Binder design against the carboxypeptidase regulatory-like domain-containing protein of Rubinisphaera brasiliensis

Target, the carboxypeptidase regulatory-like domain-containing protein from Rubinisphaera brasiliensis (possibly one domain of it): MRVSIAAVLTAFSLFLTGCGGGGDTPDLGKVYGKVTIDGNPAASVLVTYTPAAGGRQSIGETGPDGSYQLVYSSDNMGAIIGEHNVTISSIVELDPESADTMNPGSSVPKEYLDVTKTVTVDAGSNEIDLTYP
Starting binder, a nanobody, with each chain numbered sequentially: QVQLVESGGGLVQPGGSLRLSCAASGFTTPPIMSSWVRQAPGEGFEWVSSITLLGRIKDGDSAKGRFTTSRDDAKNTLYLQMSNLQPEDTGVYYCATTYLDESGSQSVSWGQGTQVTVSS

The predicted pose of the binder on its target:
Amino acid sequence: MRVSIAAVLTAFSLFLTGCGGGGDTPDLGKVYGKVTIDGNPAASVLVTYTPAAGGRQSIGETGPDGSYQLVYSSDNMGAIIGEHNVTISSIVELDPESADTMNPGSSVPKEYLDVTKTVTVDAGSNEIDLTYP
Amino acid sequence: QVQLVESGGGLVQPGGSLRLSCAASGFTTPPIMSSWVRQAPGEGFEWVSSITLLGRIKDGDSAKGRFTTSRDDAKNTLYLQMSNLQPEDTGVYYCATTYLDESGSQSVSWGQGTQVTVSS
């Protein structure tokens, strides 16, 4: 029966991976670094790490000096150990002059929004700087 | 689905204090930025304060010296401690949160608001 096979395999895949379901967190590596765009530190950049093998993404926000740290969950810093696809985007903010208006941000030039970098996260601490171009 | 629920508003005399809460649920990644916004009767929306992903606080002019923004990550709850409240602080207070939606795009969600009334 086609229906039985497809549904069971999808459910088993998630259950068997051991991803955080019972409160267990996968093995994480701490990640920090700096984002540089066109030779300058880039503030207000959203950094997104997507595990190549699947699983929860990790995100970071760059500060005024371009530095970021990855957050995996509200309780855990870092990213899943393994290979990640890394993208950047401008952080959407509320307009301080008119808070019902969203400012889409311009910290990341459009030519870099489609750039994906591949990095590896190891156990322990990882310093990973991201430079565009 | 992302849900934000504000609470803790009420009627208070000038000089009084209130603590607002914003309980959040439904996020698949940590919130990118969480903000307090208020609207006085007949007025536009005024940004009060924000807290970033890593806990950096940004205060608007109305918040400086009187309001303290904080977050309890274990409870997924944003707080606004307001002190020395004055009649001009009267309005509906909203939390607004920027997050990654299921498509990987940034979205902003708003709560329903909680009424704060400062009156003699």

Every structure and every outcome described here is a computer prediction, not a laboratory measurement.

Problem: The first template is the starting nanobody. Describe the predicted binding consequence of the Ser35→Lys + Leu53→Ser + Thr98→Pro + Gln106→Tyr variant, which touches all three binding loops (CDRs).

Solution: Decline, and a large one by prediction. In the template, Leu53 in CDR2 packs against the target's Ile59, Gly60, Glu61 and Val71. Gln106 in CDR3 lies against the target's Leu46, Ile91 and Val92, and its side chain hydrogen-bonds to the backbone of Ser90 and Val92. Ser35 and Thr98 make only light contact, with Leu94 and Val92. The model finds no placement of the variant that it trusts, so the new contacts cannot be read. A likely contributor is Ser53, which is too small and polar to replace leucine's greasy packing, but the four changes are not separated. The template stays as it is.

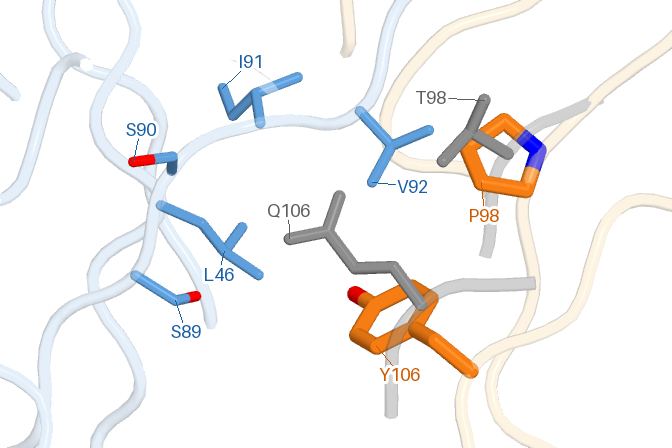
Gln106→Tyr and Thr98→Pro, with the variant laid onto the earlier design's pose: old side chains gray, new ones orange, and the target's Leu46, Ser89, Ser90, Ile91 and Val92 blue. The close-ups each come from a single predicted structure, whose polar contacts are dashed; the text follows the consensus of the predictions, so the two can differ.

Problem: Is predicted binding to the target preserved, improved or reduced following Lys58→Arg, a change in CDR2?

Solution: Preserved. Lys58 forms a salt bridge with the target's Glu93, and Arg58 forms the same one. Both side chains carry a positive charge, which probably explains why the exchange costs nothing and gains nothing. With no predicted advantage, the change is not carried forward, and the template keeps Lys58.

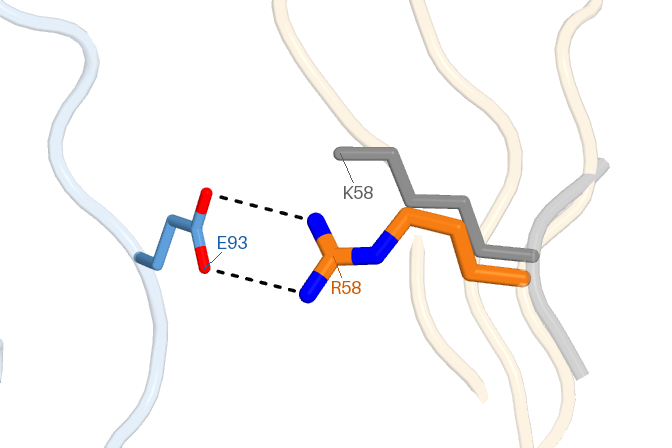
Lys58→Arg beside the target's Glu93.

Problem: Imagine a version of this binder that differs from the template only by Ile32→Ala + Leu53→Pro + Arg56→Tyr + Val108→Ile. How would its predicted affinity for the target compare?

Solution: Far lower than the template's. Ile32 in CDR1 packs on the target's Leu46 and Ile91, Leu53 covers Ile59, Gly60, Glu61 and Val71, and Val108 in CDR3 sits against Met102. Arg56 in CDR2 only grazes Gly63. The variant again has no reliable predicted placement, so what the new residues do is unknown. Alanine offers much less nonpolar surface than isoleucine, which may weaken the hold on Leu46 and Ile91. No single change can be blamed, and the template is unchanged.

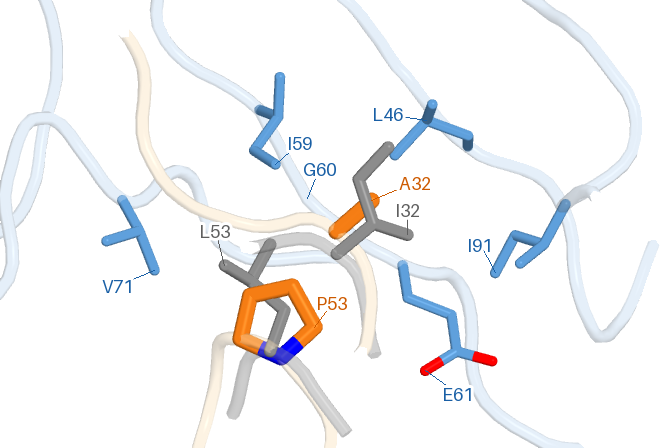
Leu53→Pro and Ile32→Ala, with the target's Leu46, Ile59, Gly60, Glu61, Val71 and Ile91.

Problem: Describe the predicted binding consequence of the Thr28→Ser + Thr29→Trp + Leu53→Tyr + Gln106→Asn variant.

Solution: Decline, again a large one in the prediction. Thr28 in CDR1 gives a backbone hydrogen bond to the target's Arg56, and neighboring Thr29 lightly touches Arg56 and Gln57. Leu53 and Gln106 hold the contacts already described. None of these can be followed into the variant, because its predicted pose is not dependable. Asn106 has a shorter side chain than glutamine and may not reach the backbone of Ser90 and Val92, though the other three changes could matter as much. The template stands.

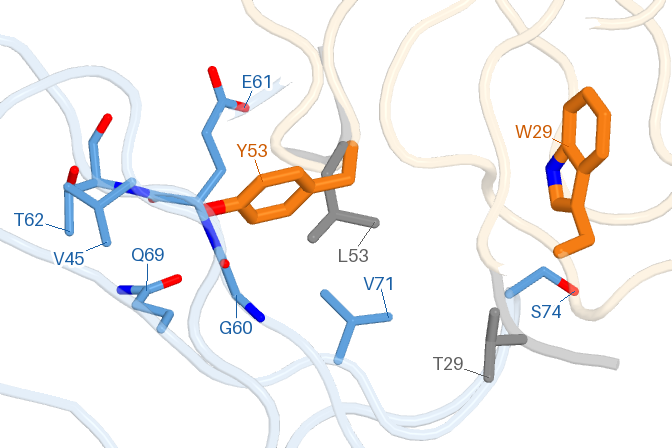
Leu53→Tyr and Thr29→Trp, with the variant laid onto the earlier design's pose, near the target's Val45, Gly60, Glu61, Thr62, Gln69, Val71 and Ser74.

Problem: Is predicted binding preserved, improved or reduced following Met33→Leu + Leu100→Val, one change in CDR1 and one in CDR3?

Solution: Reduced. Leu33 still packs on the target's Glu93, as Met33 does. Leu100 rests on the target's Leu46, whereas Val100 turns up against Ile59 instead. Elsewhere, Pro30 loses Tyr72, Leu53 loses Val71, and Asp73 in the framework loses its backbone hydrogen bond to Ser74. Valine is shorter than leucine, which may be why Leu46 is left uncovered. The two changes come together, so the blame cannot be assigned firmly. Neither is kept.

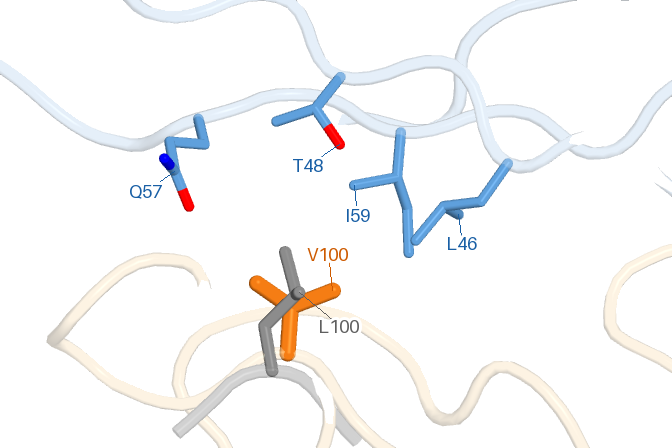
Leu100→Val near the target's Leu46, Thr48, Gln57 and Ile59.

Problem: Imagine a version that differs from the template only by Thr29→Lys + Leu54→Phe + Arg56→Ser + Leu100→Met. How would its predicted affinity compare?

Solution: Lower than the template's. Some contacts grow: Phe54 in CDR2 adds the target's Val71 and Met77 to the Gln69 that Leu54 already touches, and Met100 adds Ile59 to Leu46. Lys29 packs on Ile59 and Tyr72, but it also comes close to the target's Arg56, and this meeting of two positive charges is a plausible cost. Ser56 has no steady contact with the target, and Pro30 gives up Ile59, Tyr72 and Ser73 while picking up Ser74. The share of each change is unknown, and the template remains in place.

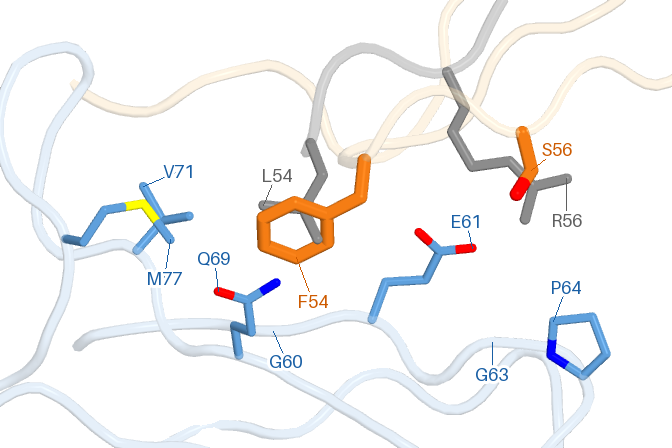
Leu54→Phe and Arg56→Ser, with the target's Gly60, Glu61, Gly63, Pro64, Gln69, Val71 and Met77.

Problem: Describe the predicted binding consequence of the Thr28→Pro + Ser35→Asn variant, both changes in CDR1.

Solution: Improvement. Pro28 keeps the backbone hydrogen bond to the target's Arg56 that Thr28 makes. Ser35 only brushes the target's Leu94, while Asn35 packs on it, probably because asparagine is the larger side chain. Leu100 also gains Thr48, although Ile32 loses Ile91. Which change helps more is not resolved. Both are carried forward, and the template now has Pro28 and Asn35.

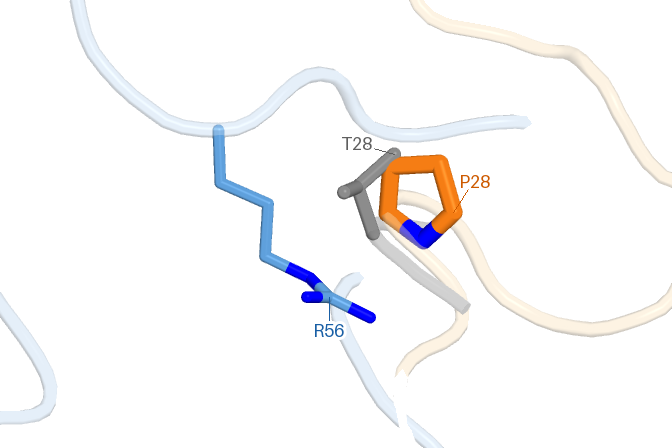
Thr28→Pro beside the target's Arg56.

Problem: Is predicted binding preserved, improved or reduced following Asn35→Ile?

Solution: Reduced. Ile35 still packs on the target's Leu94, so the direct contact does not explain the drop. The differences lie nearby: Thr98 now packs on Leu94, but Met33 loses Glu93, and Phe45 in the framework loses its backbone-to-backbone hydrogen bond with Ala99 and its packing on Asp100. Isoleucine lacks asparagine's polar group, and that may disturb the surroundings. Asn35 stays in the template.

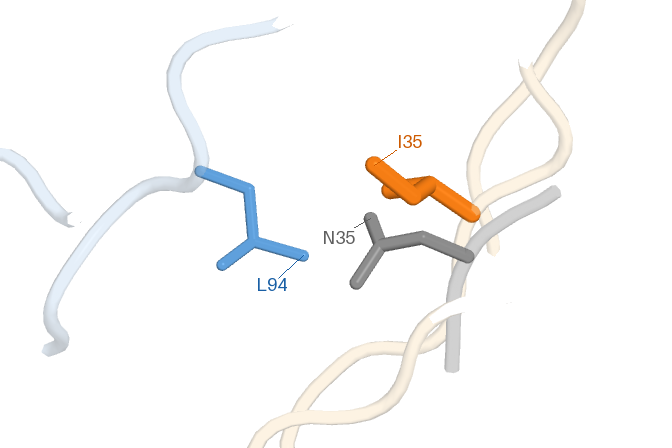
Asn35→Ile beside the target's Leu94.

Problem: Imagine a version that differs from the template only by Pro28→Leu + Leu100→Gly. How would its predicted affinity compare?

Solution: Far lower. Leu28 keeps the backbone hydrogen bond to the target's Arg56, so that contact survives. Leu100 packs on the target's Thr48, and Gly100 has no steady contact at all. Glycine has no side chain to pack with, which makes the CDR3 change the likelier source of the loss, though the pair is not tested apart. The template keeps Pro28 and Leu100.

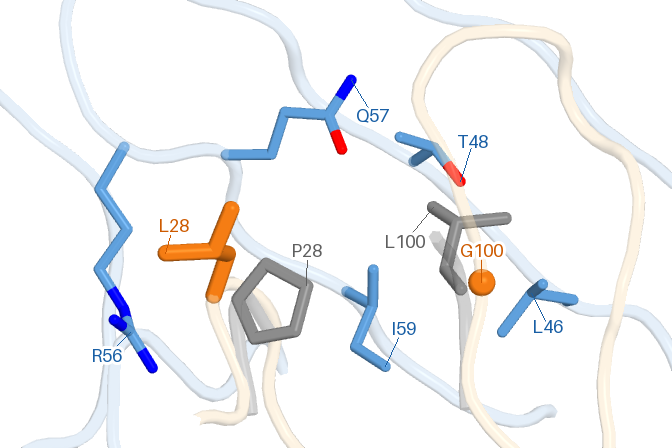
Pro28→Leu and Leu100→Gly, with the target's Leu46, Thr48, Arg56, Gln57 and Ile59.

Problem: Describe the predicted binding consequence of the Pro28→Tyr + Met33→Lys + Thr52→Ile + Val108→Thr variant.

Solution: Decline, and a large one by prediction, despite several new contacts. Tyr28 keeps the backbone hydrogen bond to the target's Arg56, packs on that residue, and adds a side-chain hydrogen bond to the backbone of Gly55. Lys33 forms a salt bridge with Glu93, and Thr108 still packs on Met102. Against this, Thr52 in CDR2 hydrogen-bonds to the target's Glu61, while Ile52 only grazes it. Isoleucine's side chain cannot hydrogen-bond, so a polar partner for Glu61 is probably lost. The contacts do not fully account for so large a drop, and nothing is carried forward.

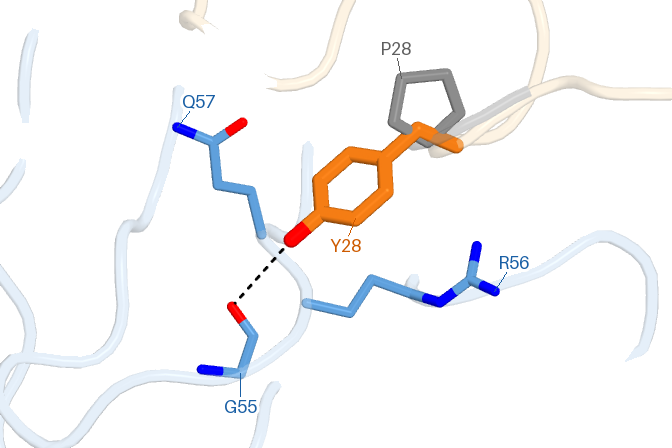
Pro28→Tyr near the target's Gly55, Arg56 and Gln57.

Problem: Is predicted binding preserved, improved or reduced following Leu54→Ala in CDR2?

Solution: Improved. Leu54 makes a backbone hydrogen bond to the target's Glu61 and packs on Glu61 and Gln69. Ala54 keeps the hydrogen bond but gives up the reach to Gln69, and Ile32 regains Ile91. Leucine's greasy side chain is poorly matched to these polar neighbors, so trimming it may cost little. The change stands alone, so the predicted gain belongs to it. Ala54 joins the template.

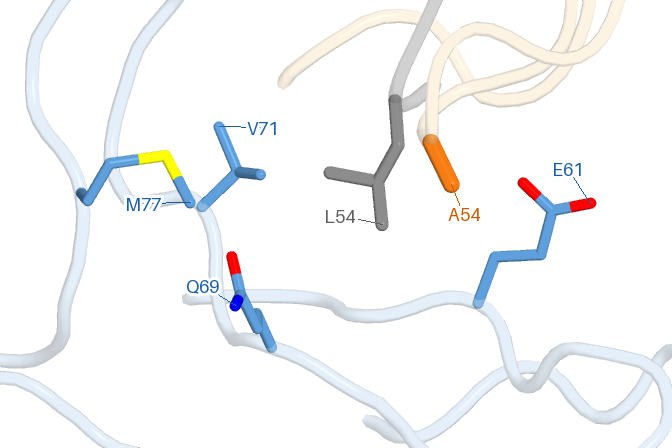
Leu54→Ala, with the target's Glu61, Gln69, Val71 and Met77.

Problem: Imagine a version that differs from the template only by Phe27→Leu + Met33→Val + Ser105→Asp + Val108→Leu. How would its predicted affinity compare?

Solution: Higher. Val108 packs on the target's Met102, and Leu108 covers both Met102 and Leu94, as a longer nonpolar side chain plausibly can. Leu27 touches Arg56 as lightly as Phe27 does, Val33 makes only light contact with Ile91, Val92 and Glu93, and residue 105 in CDR3 has no steady contact before or after. Trp47 gains Leu94 and Leu100 gains Leu46, while Phe45 and Trp110 in the framework lose Ala99. The benefit cannot be pinned on one change. All four enter the template.

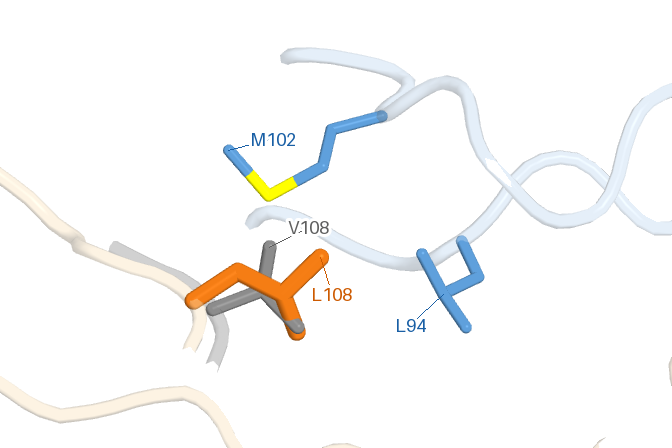
Val108→Leu beside the target's Leu94 and Met102.

Problem: Describe the predicted binding consequence of the Leu53→Tyr variant.

Solution: Decline, a large one in the prediction, and here the change is alone. Leu53 packs on the target's Ile59, Gly60, Glu61 and Val71 and gives a backbone hydrogen bond to Glu61. Tyr53 keeps only Val71, and Leu100 loses Leu46. The bulky aromatic ring probably does not fit where leucine does. Leu53 stays.

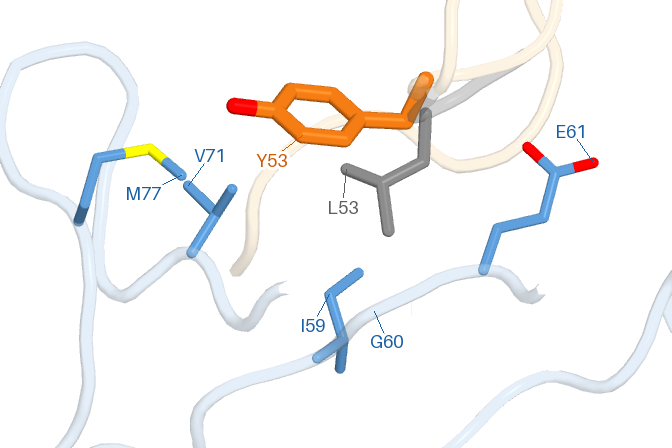
Leu53→Tyr, with the target's Ile59, Gly60, Glu61, Val71 and Met77.

Problem: Is predicted binding preserved, improved or reduced following Ala54→His + Lys58→Tyr + Thr98→Gln + Leu108→Ser?

Solution: Reduced, by a wide margin. His54 keeps the backbone hydrogen bond to the target's Glu61 and adds packing and a side-chain hydrogen bond at Gln69. Gln98 in CDR3 hydrogen-bonds to the backbone of Val92 and packs on Met102. But Tyr58 has no steady contact where Lys58 makes its salt bridge with Glu93, and Ser108 keeps Met102 while losing Leu94. Tyrosine carries no positive charge to pair with Glu93, a likely part of the loss, though the four changes are not separated. The template is unchanged.

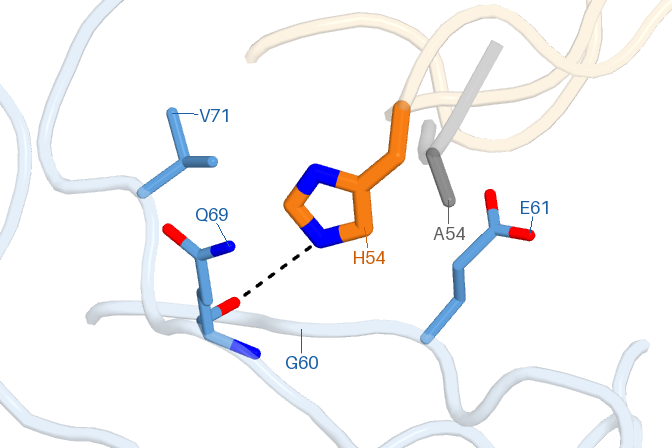
Ala54→His, with the target's Gly60, Glu61, Gln69 and Val71.

Problem: Imagine a version that differs from the template only by Leu27→His + Pro31→Glu + Ile32→Glu + Leu53→Ile. How would its predicted affinity compare?

Solution: Lower. His27 gains a backbone hydrogen bond to the target's Arg56, and residue 31 has no steady contact either way. Ile32 packs on Leu46 and Ile91. Glu32 keeps Leu46 and hydrogen-bonds through its side chain to the backbone of Val92, but loses Ile91. Ile53 holds Ile59, Glu61 and Val71 without Gly60 or the backbone hydrogen bond to Glu61. Placing a charge at position 32, against nonpolar residues, is a plausible cost, though not an isolated one. None of the four is kept.

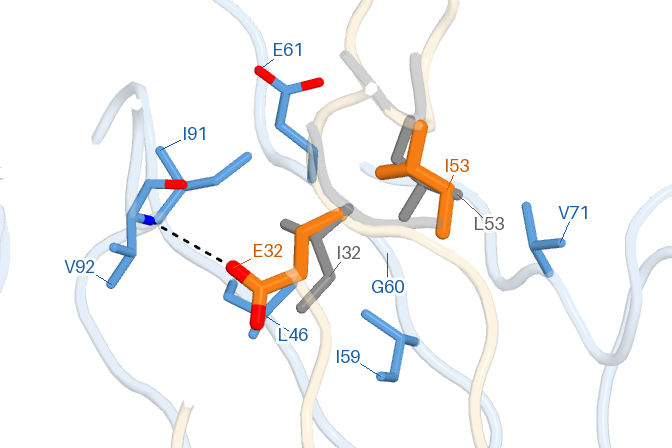
Leu53→Ile and Ile32→Glu, with the target's Leu46, Ile59, Gly60, Glu61, Val71, Ile91 and Val92.

Problem: Describe the predicted binding consequence of the Leu53→Val variant.

Solution: None; predicted binding is about the same. Val53 still packs on the target's Ile59, Glu61 and Val71, but loses Gly60 and the backbone hydrogen bond to Glu61, while Asp73 gains packing on Ser74. Valine is nonpolar like leucine, which probably preserves what matters here. The template keeps Leu53.

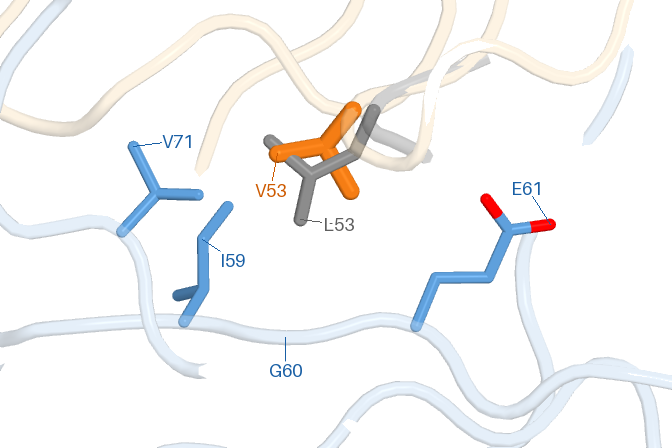
Leu53→Val, with the target's Ile59, Gly60, Glu61 and Val71.

The best design overall is therefore the template with Leu27, Pro28, Val33, Asn35, Ala54, Asp105 and Leu108, predicted to be far better than the starting nanobody: QVQLVESGGGLVQPGGSLRLSCAASGLPTPPIVSNWVRQAPGEGFEWVSSITLAGRIKDGDSAKGRFTTSRDDAKNTLYLQMSNLQPEDTGVYYCATTYLDESGDQSLSWGQGTQVTVSS

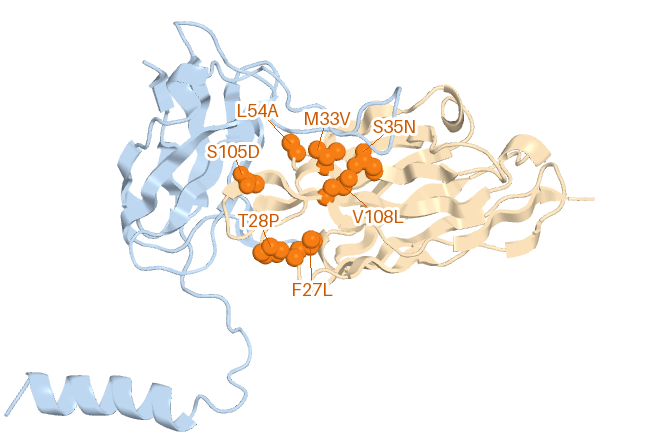
The whole final complex, with the target pale blue, the binder pale orange, and the side chains that differ from the start shown as orange spheres.

What does this target want from a binder, as far as the predictions favor anything? At position 53, a compact nonpolar side chain to cover the target's Ile59, Glu61 and Val71: leucine and valine rank alike, and tyrosine alone is far worse. At position 54, a small residue: alanine beats leucine while keeping the backbone hydrogen bond to Glu61. At position 58, a positive charge for Glu93, from either lysine or arginine. At position 35, asparagine is favored over isoleucine beside Leu94.

Other lessons rest on combined changes and are less certain. Leucine at 100, isoleucine at 32, glutamine at 106 and threonine at 52 are the safer choices, since every variant replacing one of them ranks lower. Leucine at 108 appears in a favorable combination and reaches both Leu94 and Met102. Position 28 mainly offers its backbone to Arg56, and proline suits that.

The predictions advise against an aromatic ring at 53 and, more tentatively, against a positive charge at 29 near Arg56, a negative charge at 32, or the loss of the positive charge at 58. They also warn that extra contacts alone do not make a better design: several variants gain them and still rank lower.